Researcher: The target is a MarR family transcriptional regulator.

Target sequence: MAQNAAKAEELVKTLRDTIVSLVRSDGPDLSARQLAVFLTCYLDESGHTVRGLASSLNVSKPAITRALDRLGELDLARRKVDPLDRRSVLVQRTPKGAAYLKEIRSIMGEAATEEARKGRSEEKKEQPARRTLRRVAAA

Starting minibinder sequence: QLEEENKEEKEEFKELYEIEKADYQENLEKAIASGNKRKIKEAIDDLEYFPEYQARMYRELQEKIKERRKQQ

Folding the sequences together gives this model.
């Protein structure tokens, strides 16, 4: 319980640091839904179709379409009718979207490293010097 | 040829329009069936948005065709 709570807190701080860094950058300012759609498009096979995104995110197809429209304006994703199933809409990745994902990976990796470093520093403050333990054994 | 590409893109636009229109209509039907007032309002708001969204998409298509013809 306490160990899982501490790990979860570190992850929340990493998420906070990541979002703050994205807000401070010159990059796009995406809503939570838009960011979720973007990440799913690039990280998961269900993100290759509008239907898959709607199912995976448990939101309506119009909500997905609105998010993809915003991403399209930013050139972060594009839509195309599936030539093999003309009632389905494919979501295509873009070079700019791939670059943005790479930026997100870098920012989050740095945040995770920093929060892990802070956690180790707190553990060292709570664990007295090892020389004290050796003295107890000698005494 | 350019005019063949223009025809194909116009047909794809029509196909995408019909798919998305059907998605918006289906979502309203589902929301009504659910009885969820928030989902019904969102579905109605989406349908009110749809014409303006489609008009912008059509203008973008026409700009693309115009640019392609200029490079001829």
């Amino acid at each position: 319980m306490a160990q899982n709570a501490a790990k979860a807190e570190e992850l929340v701080k990493t998420l906070r640091d990541t979002i703050v860094s994205l807000v401070r950058s010159d990059g796009p300012d995406l809503s939570a839904r838009q960011l979720a759609v973007f990440l799913t498009c690039y990280l998961d096979e269900s993100g290759h179709t509008v239907r898959g995104l709607a199912s995976s995110l448990n939101v309506s197809k119009p909500a997905i379409t609105r998010a993809l429209d915003r991403l399209g304006e930013l050139d972060l994703a594009r839509r195309k009718v599936d030539p093999l199933d003309r009632r389905s809409v494919l979501v295509q990745r873009t070079p700019k979207g791939a670059a943005y994902l790479k930026e997100i990976r870098s920012i989050m990796g740095e945040a995770a490293t920093e929060e892990a470093r802070k956690g180790r520093s707190e553990e060292k403050k709570e664990q007295p010097a090892r020389r004290t333990l050796r003295r107890v054994a000698a005494a | 040829q350019l005019e063949e590409e223009n025809k194909e893109e116009k047909e794809e636009f029509k196909e995408l329009y019909e798919i998305e229109k059907a998605d918006y209509q289906e979502n309203l039907e589902k929301a009504i069936a659910s009885g969820n007032k928030r989902k019904i309002k969102e579905a109605i708001d989406d349908l009110e948005y749809f014409p303006e969204y489609q008009a912008r998409m059509y203008r973008e298509l026409q700009e693309k065709i115009k640019e392609r013809r200029k490079q001829q």

All structures and binding outcomes here are computed predictions, not laboratory measurements.

What happens when the first step puts I19A and E20Q into the binder's first helix?

Modeller: The design ranks far lower than the start, which remains the incumbent. Binder I19 lies against target V81, R87 and V89, whereas alanine reaches only R87. Binder Q20 loses the glutamate's salt bridge to target R79 and just grazes T65 and V89. The binder also shifts position, and this step cannot apportion the damage between the substitutions.

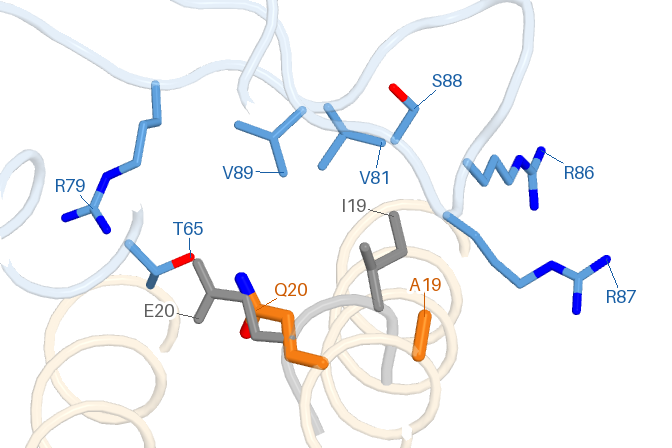
I19A and E20Q, with old side chains gray, new ones orange, and target residues including T65, R79, V81, R87 and V89 blue. Only one of the repeated predictions is pictured each time, with dashes for its possible hydrogen bonds; the discussion ignores those that don't recur across predictions.

Researcher: What about Y17L, in the same helix?

Modeller: It ranks higher and becomes the incumbent. Neither tyrosine nor leucine here touches the target consistently. Elsewhere, binder E12 loses its hydrogen bond to the backbone of target V81, and binder Y53 loses contact with target T65. These changes do not explain the gain.

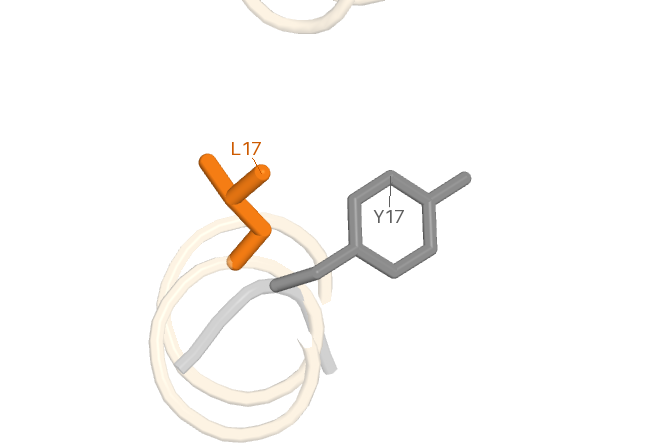
Y17L, with no target residue near enough to be drawn.

Researcher: With L17 carried forward, how does E20Q do alone?

Modeller: It is expected to be a much weaker binder. Glutamine still rests against target T65, but the salt bridge to R79 is gone. Since the side chains are nearly the same size, the negative charge is probably what matters.

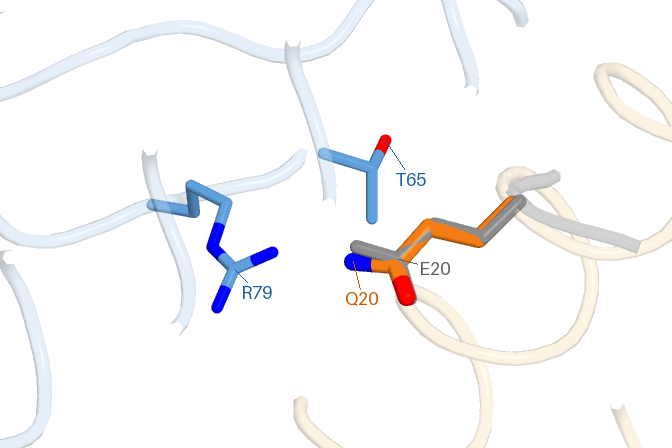
E20Q beside target T65 and R79.

Researcher: And D23M, about a turn further along?

Modeller: That underperforms badly in silico. Binder D23 forms a salt bridge with target K61. Methionine still touches K61 and also reaches target V50 and V89, but the added nonpolar contact apparently cannot replace the charge pairing.

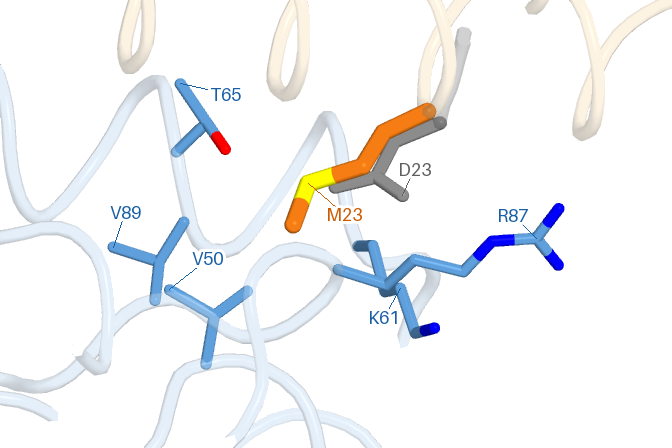
D23M with target V50, K61, T65, R87 and V89.

Researcher: Suppose I19V is combined with R56A, in the second helix.

Modeller: The pair ranks lower. Valine keeps the isoleucine's contacts with target V81, R87 and V89, while alanine gives up the arginine's salt bridges to target D69 and E73. Binder L16 gains contact with target R79, and binder E26 pairs with target K61. The lost bridges are the likelier cause, though neither substitution is isolated.

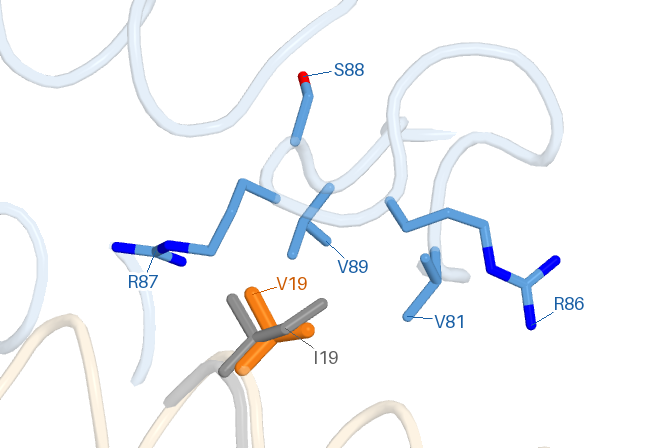
I19V among target V81, R86, R87, S88 and V89.

Researcher: What does D23Q do?

Modeller: It ranks far below the incumbent. Glutamine stays against target K61 without forming a salt bridge, and binder I19 loses touch with target V89. Polar and nonpolar neutral replacements both fare poorly, which suggests that K61 favors an acidic partner.

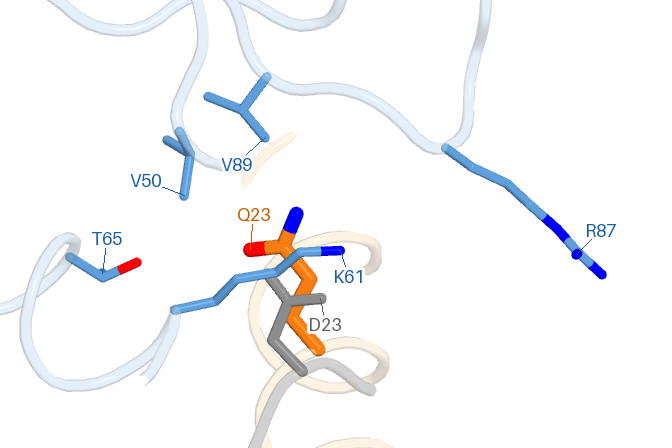
D23Q with target V50, K61, T65, R87 and V89.

Researcher: How do E15G and Y24F fare together in the first helix?

Modeller: They rank about level with the incumbent, so neither is kept. Glycine loses the salt bridge to target R86 and only brushes V81. Phenylalanine sits against target P62 and T65 as tyrosine does, so the hydroxyl looks dispensable. The R86 bridge may matter little, or the substitutions may offset each other.

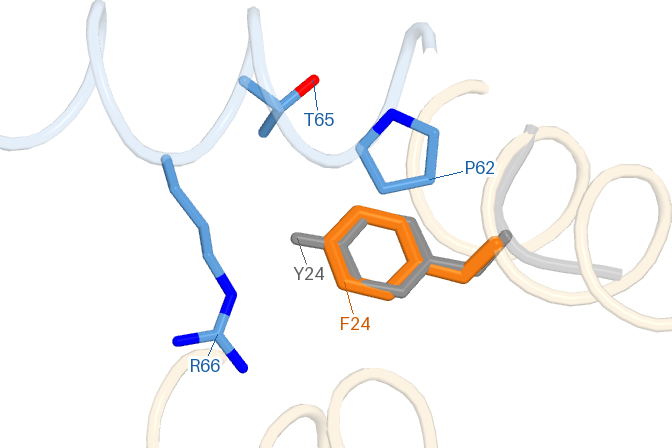
Y24F beside target P62, T65 and R66.

Researcher: What about E9L in the first helix with Y53M in the second?

Modeller: Predicted binding is about the same, and the incumbent stays. Binder position 9 has no lasting target contact either way. Binder Y53 touches target D69 and hydrogen bonds to R79; methionine drops that bond and lies against T65 and D69. Nearby, binder Y49 gains contact with target R66 and a hydrogen bond to D69, which may compensate.

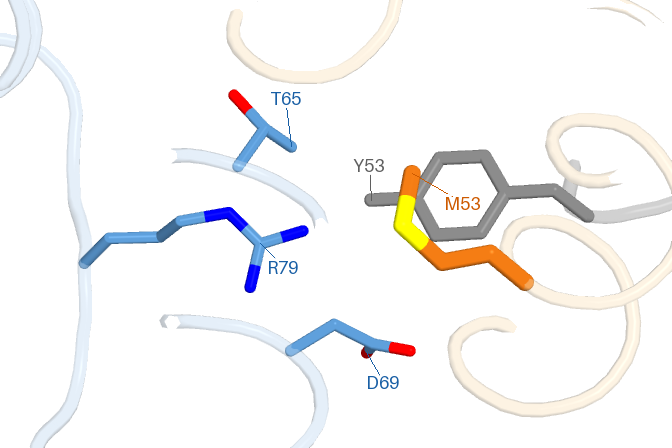
Y53M with target T65, D69 and R79.

Researcher: And Y53M without E9L?

Modeller: Again the ranking is essentially unchanged, and the substitution is not kept. Methionine makes the same trade, while binder D46, Y49 and R56 gain close contact with target P62, R66 and E73, respectively. The tyrosine's hydrogen bond to target R79 seems replaceable, unlike the salt bridge that binder E20 makes with that same arginine.

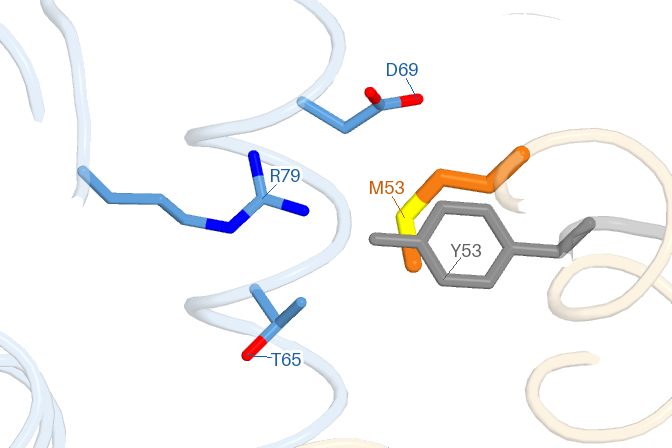
Y53M beside target T65, D69 and R79.

Researcher: What comes of pairing E5K, near the binder's N-terminus, with Y24F?

Modeller: This design is expected to be a stronger binder, and both substitutions join L17 in the incumbent. Position 5 makes no steady contact before or after. Binder F24 retains target P62 and T65, and binder Y49 gains contact with target R66. The contacts offer no clear explanation, and since Y24F never appears alone, neither substitution can take the credit.

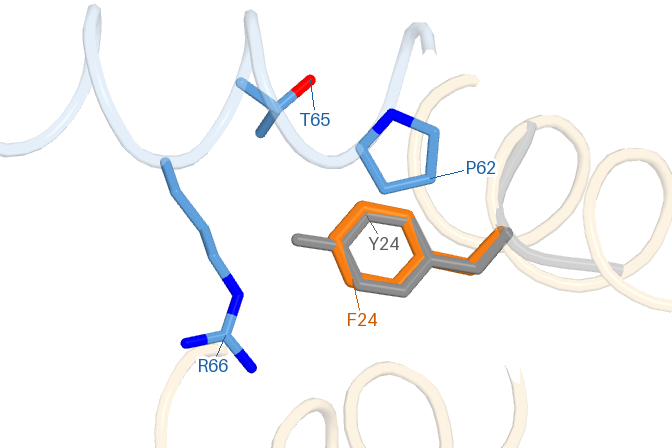
Y24F with target P62, T65 and R66.

Researcher: On that background, what does A22D do in the first helix?

Modeller: It performs about equally in silico and is not carried forward. Neither alanine nor aspartate engages the target consistently, which fits the lack of an effect.

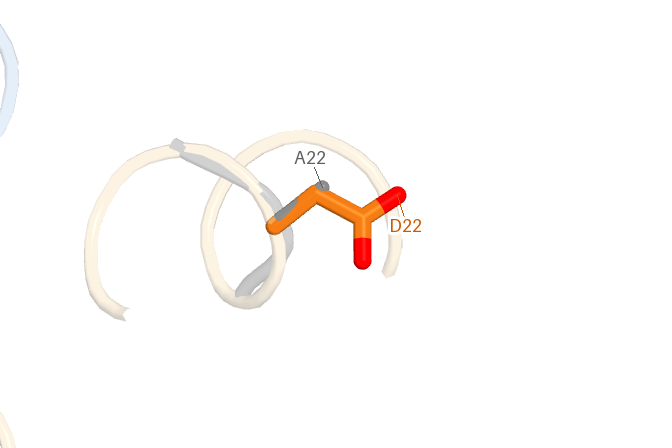
A22D, with no target residue close enough to be shown.

Researcher: How about E20Q together with N27L?

Modeller: The combination ranks far lower. Binder Q20 keeps its contact with target T65 and makes a hydrogen bond to R79 in place of the salt bridge. Further along the helix, leucine keeps the asparagine's contact with target P62 and adds S60. E20Q alone is very costly in the earlier step, so it could account for this result, leaving the effect of N27L unknown.

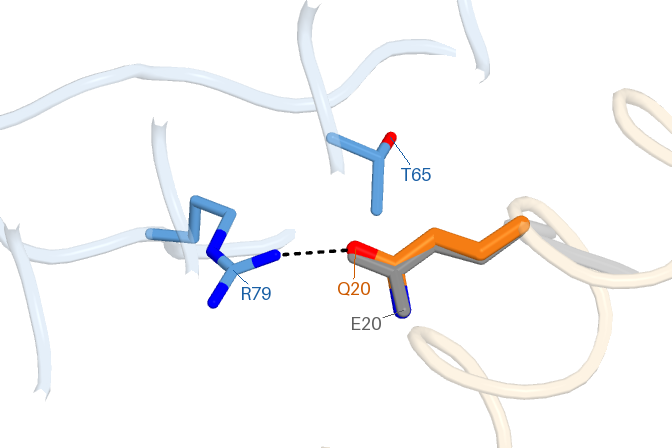
E20Q with target T65 and R79.

Researcher: What happens with F24N and R56V, one in each helix?

Modeller: A much weaker binder is predicted. Asparagine touches target P62 but loses the ring's contact with T65, and valine cannot reproduce the arginine's salt bridges to target D69 and E73. Either loss could contribute. Both designs lacking binder R56 fall behind, though each carries another substitution.

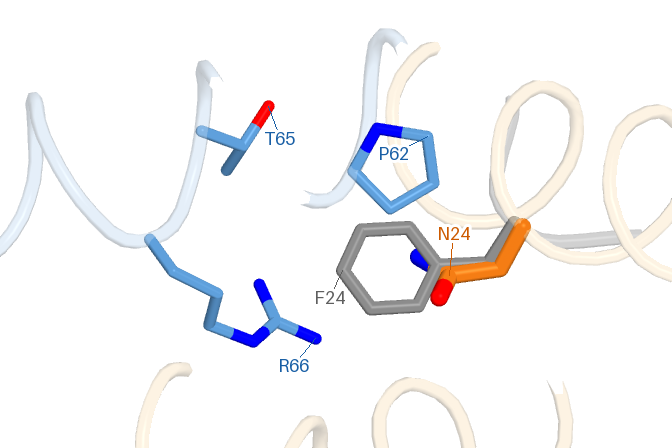
F24N beside target P62, T65 and R66.

Researcher: And E15G with Y53E?

Modeller: They underperform by a wide margin in silico. Glycine again loses the bridge to target R86. Binder E53 gives up the hydrogen bond to target R79 and brings a negative charge close to D69 and E73, while binder R56 loses its bridge to D69. Because E15G is tolerated alongside Y24F, and neutral methionine is tolerated at 53, repulsion from this acidic patch is the likeliest explanation.

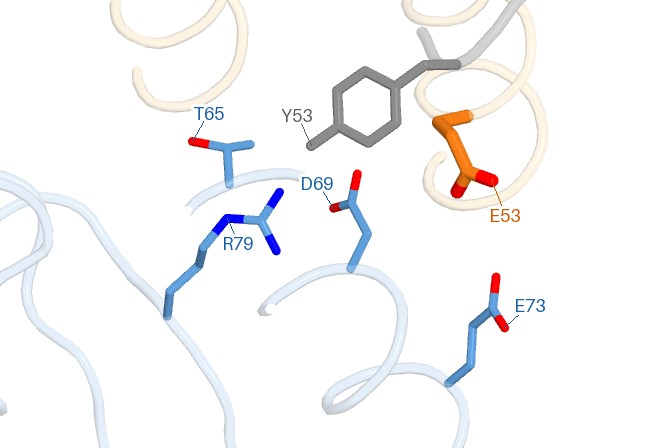
Y53E with target T65, D69, E73 and R79.

Researcher: What about E15Y and I19E, on neighboring turns of the first helix?

Modeller: That design falls far down the ranking. Binder Y15 touches target R86 and hydrogen bonds to it, replacing the salt bridge. Binder E19 keeps contact with target R87 and V89 and even gains a salt bridge to R87. However, neither position now touches target V81. A charged group probably suits these valines less well than isoleucine does, although the two substitutions cannot be separated.

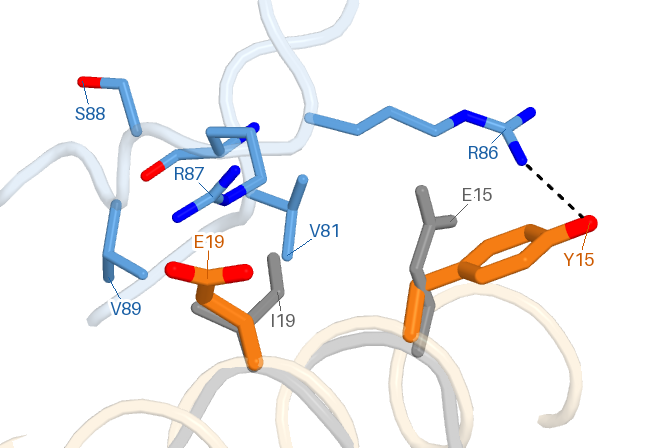
E15Y and I19E among target V81, R86, R87, S88 and V89.

Researcher: How does E20Q alone behave in the present incumbent?

Modeller: It is once more expected to bind much more weakly. Glutamine touches target T65 and hydrogen bonds to R79, this time without N27L to complicate the comparison. A neutral hydrogen bond appears to be a poor replacement for the charge pair.

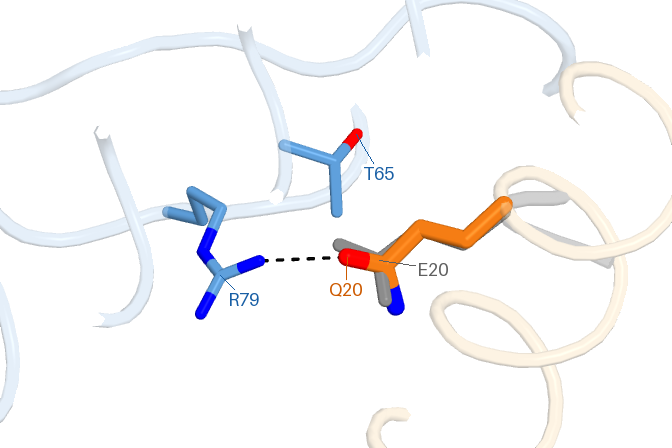
E20Q next to target T65 and R79.

Researcher: And F24W?

Modeller: It ranks lower, so phenylalanine stays. Tryptophan maintains the contacts with target P62 and T65 and extends to R66, so no lost contact explains the drop. The bulkier ring may simply fit this surface less well.

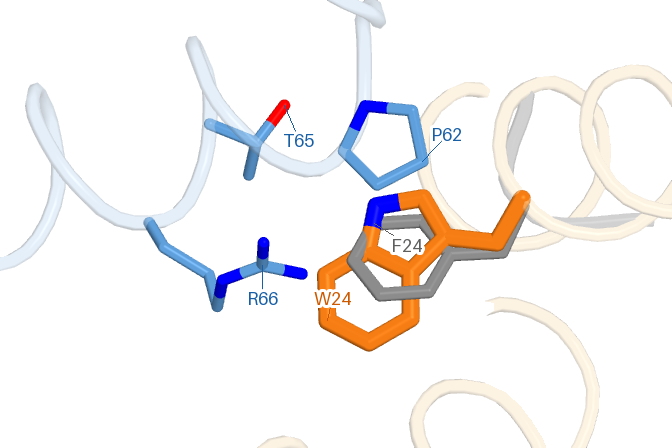
F24W beside target P62, T65 and R66.

Researcher: Which design is best overall?

Modeller: The one carrying E5K, Y17L and Y24F. It ranks far higher than the start, and its interface is predicted with confidence.

Final sequence: QLEEKNKEEKEEFKELLEIEKADFQENLEKAIASGNKRKIKEAIDDLEYFPEYQARMYRELQEKIKERRKQQ

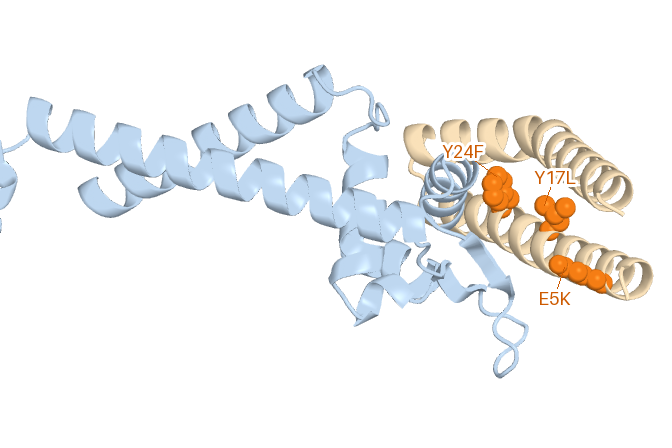
The whole final complex, with the target pale blue, the binder pale orange, and the side chains changed by E5K, Y17L and Y24F as orange spheres.

Researcher: What does this target want from a binder?

Modeller: The predictions favor matched charges around well-fitted nonpolar side chains. The clearest preferences are for acidic residues at binder positions 20 and 23, facing target R79 and K61. With less certainty, because the evidence comes from paired substitutions, they favor arginine at binder 56 opposite target D69 and E73, and a branched hydrophobic residue at binder 19 against target V81, R87 and V89. At binder 24, phenylalanine or tyrosine suits target P62 and T65, while binder 53 accepts tyrosine or methionine.

The modelled interface also has binder L16 against target R79 and V89, binder N27 against target P62, and binder D46 and Y49 against target R66, though no step isolates their contributions. The bridge from binder E15 to target R86 may be optional. Positions away from the interface deserve attention too, as Y17L shows.

The predictions argue against neutralizing binder 20 or 23 and against tryptophan at 24. They probably also disfavor alanine or glutamate at 19, an acid at 53, and removing the arginine at 56. Extra contacts alone do not promise stronger predicted binding, especially when they cost the charge pairing with target K61 or R79.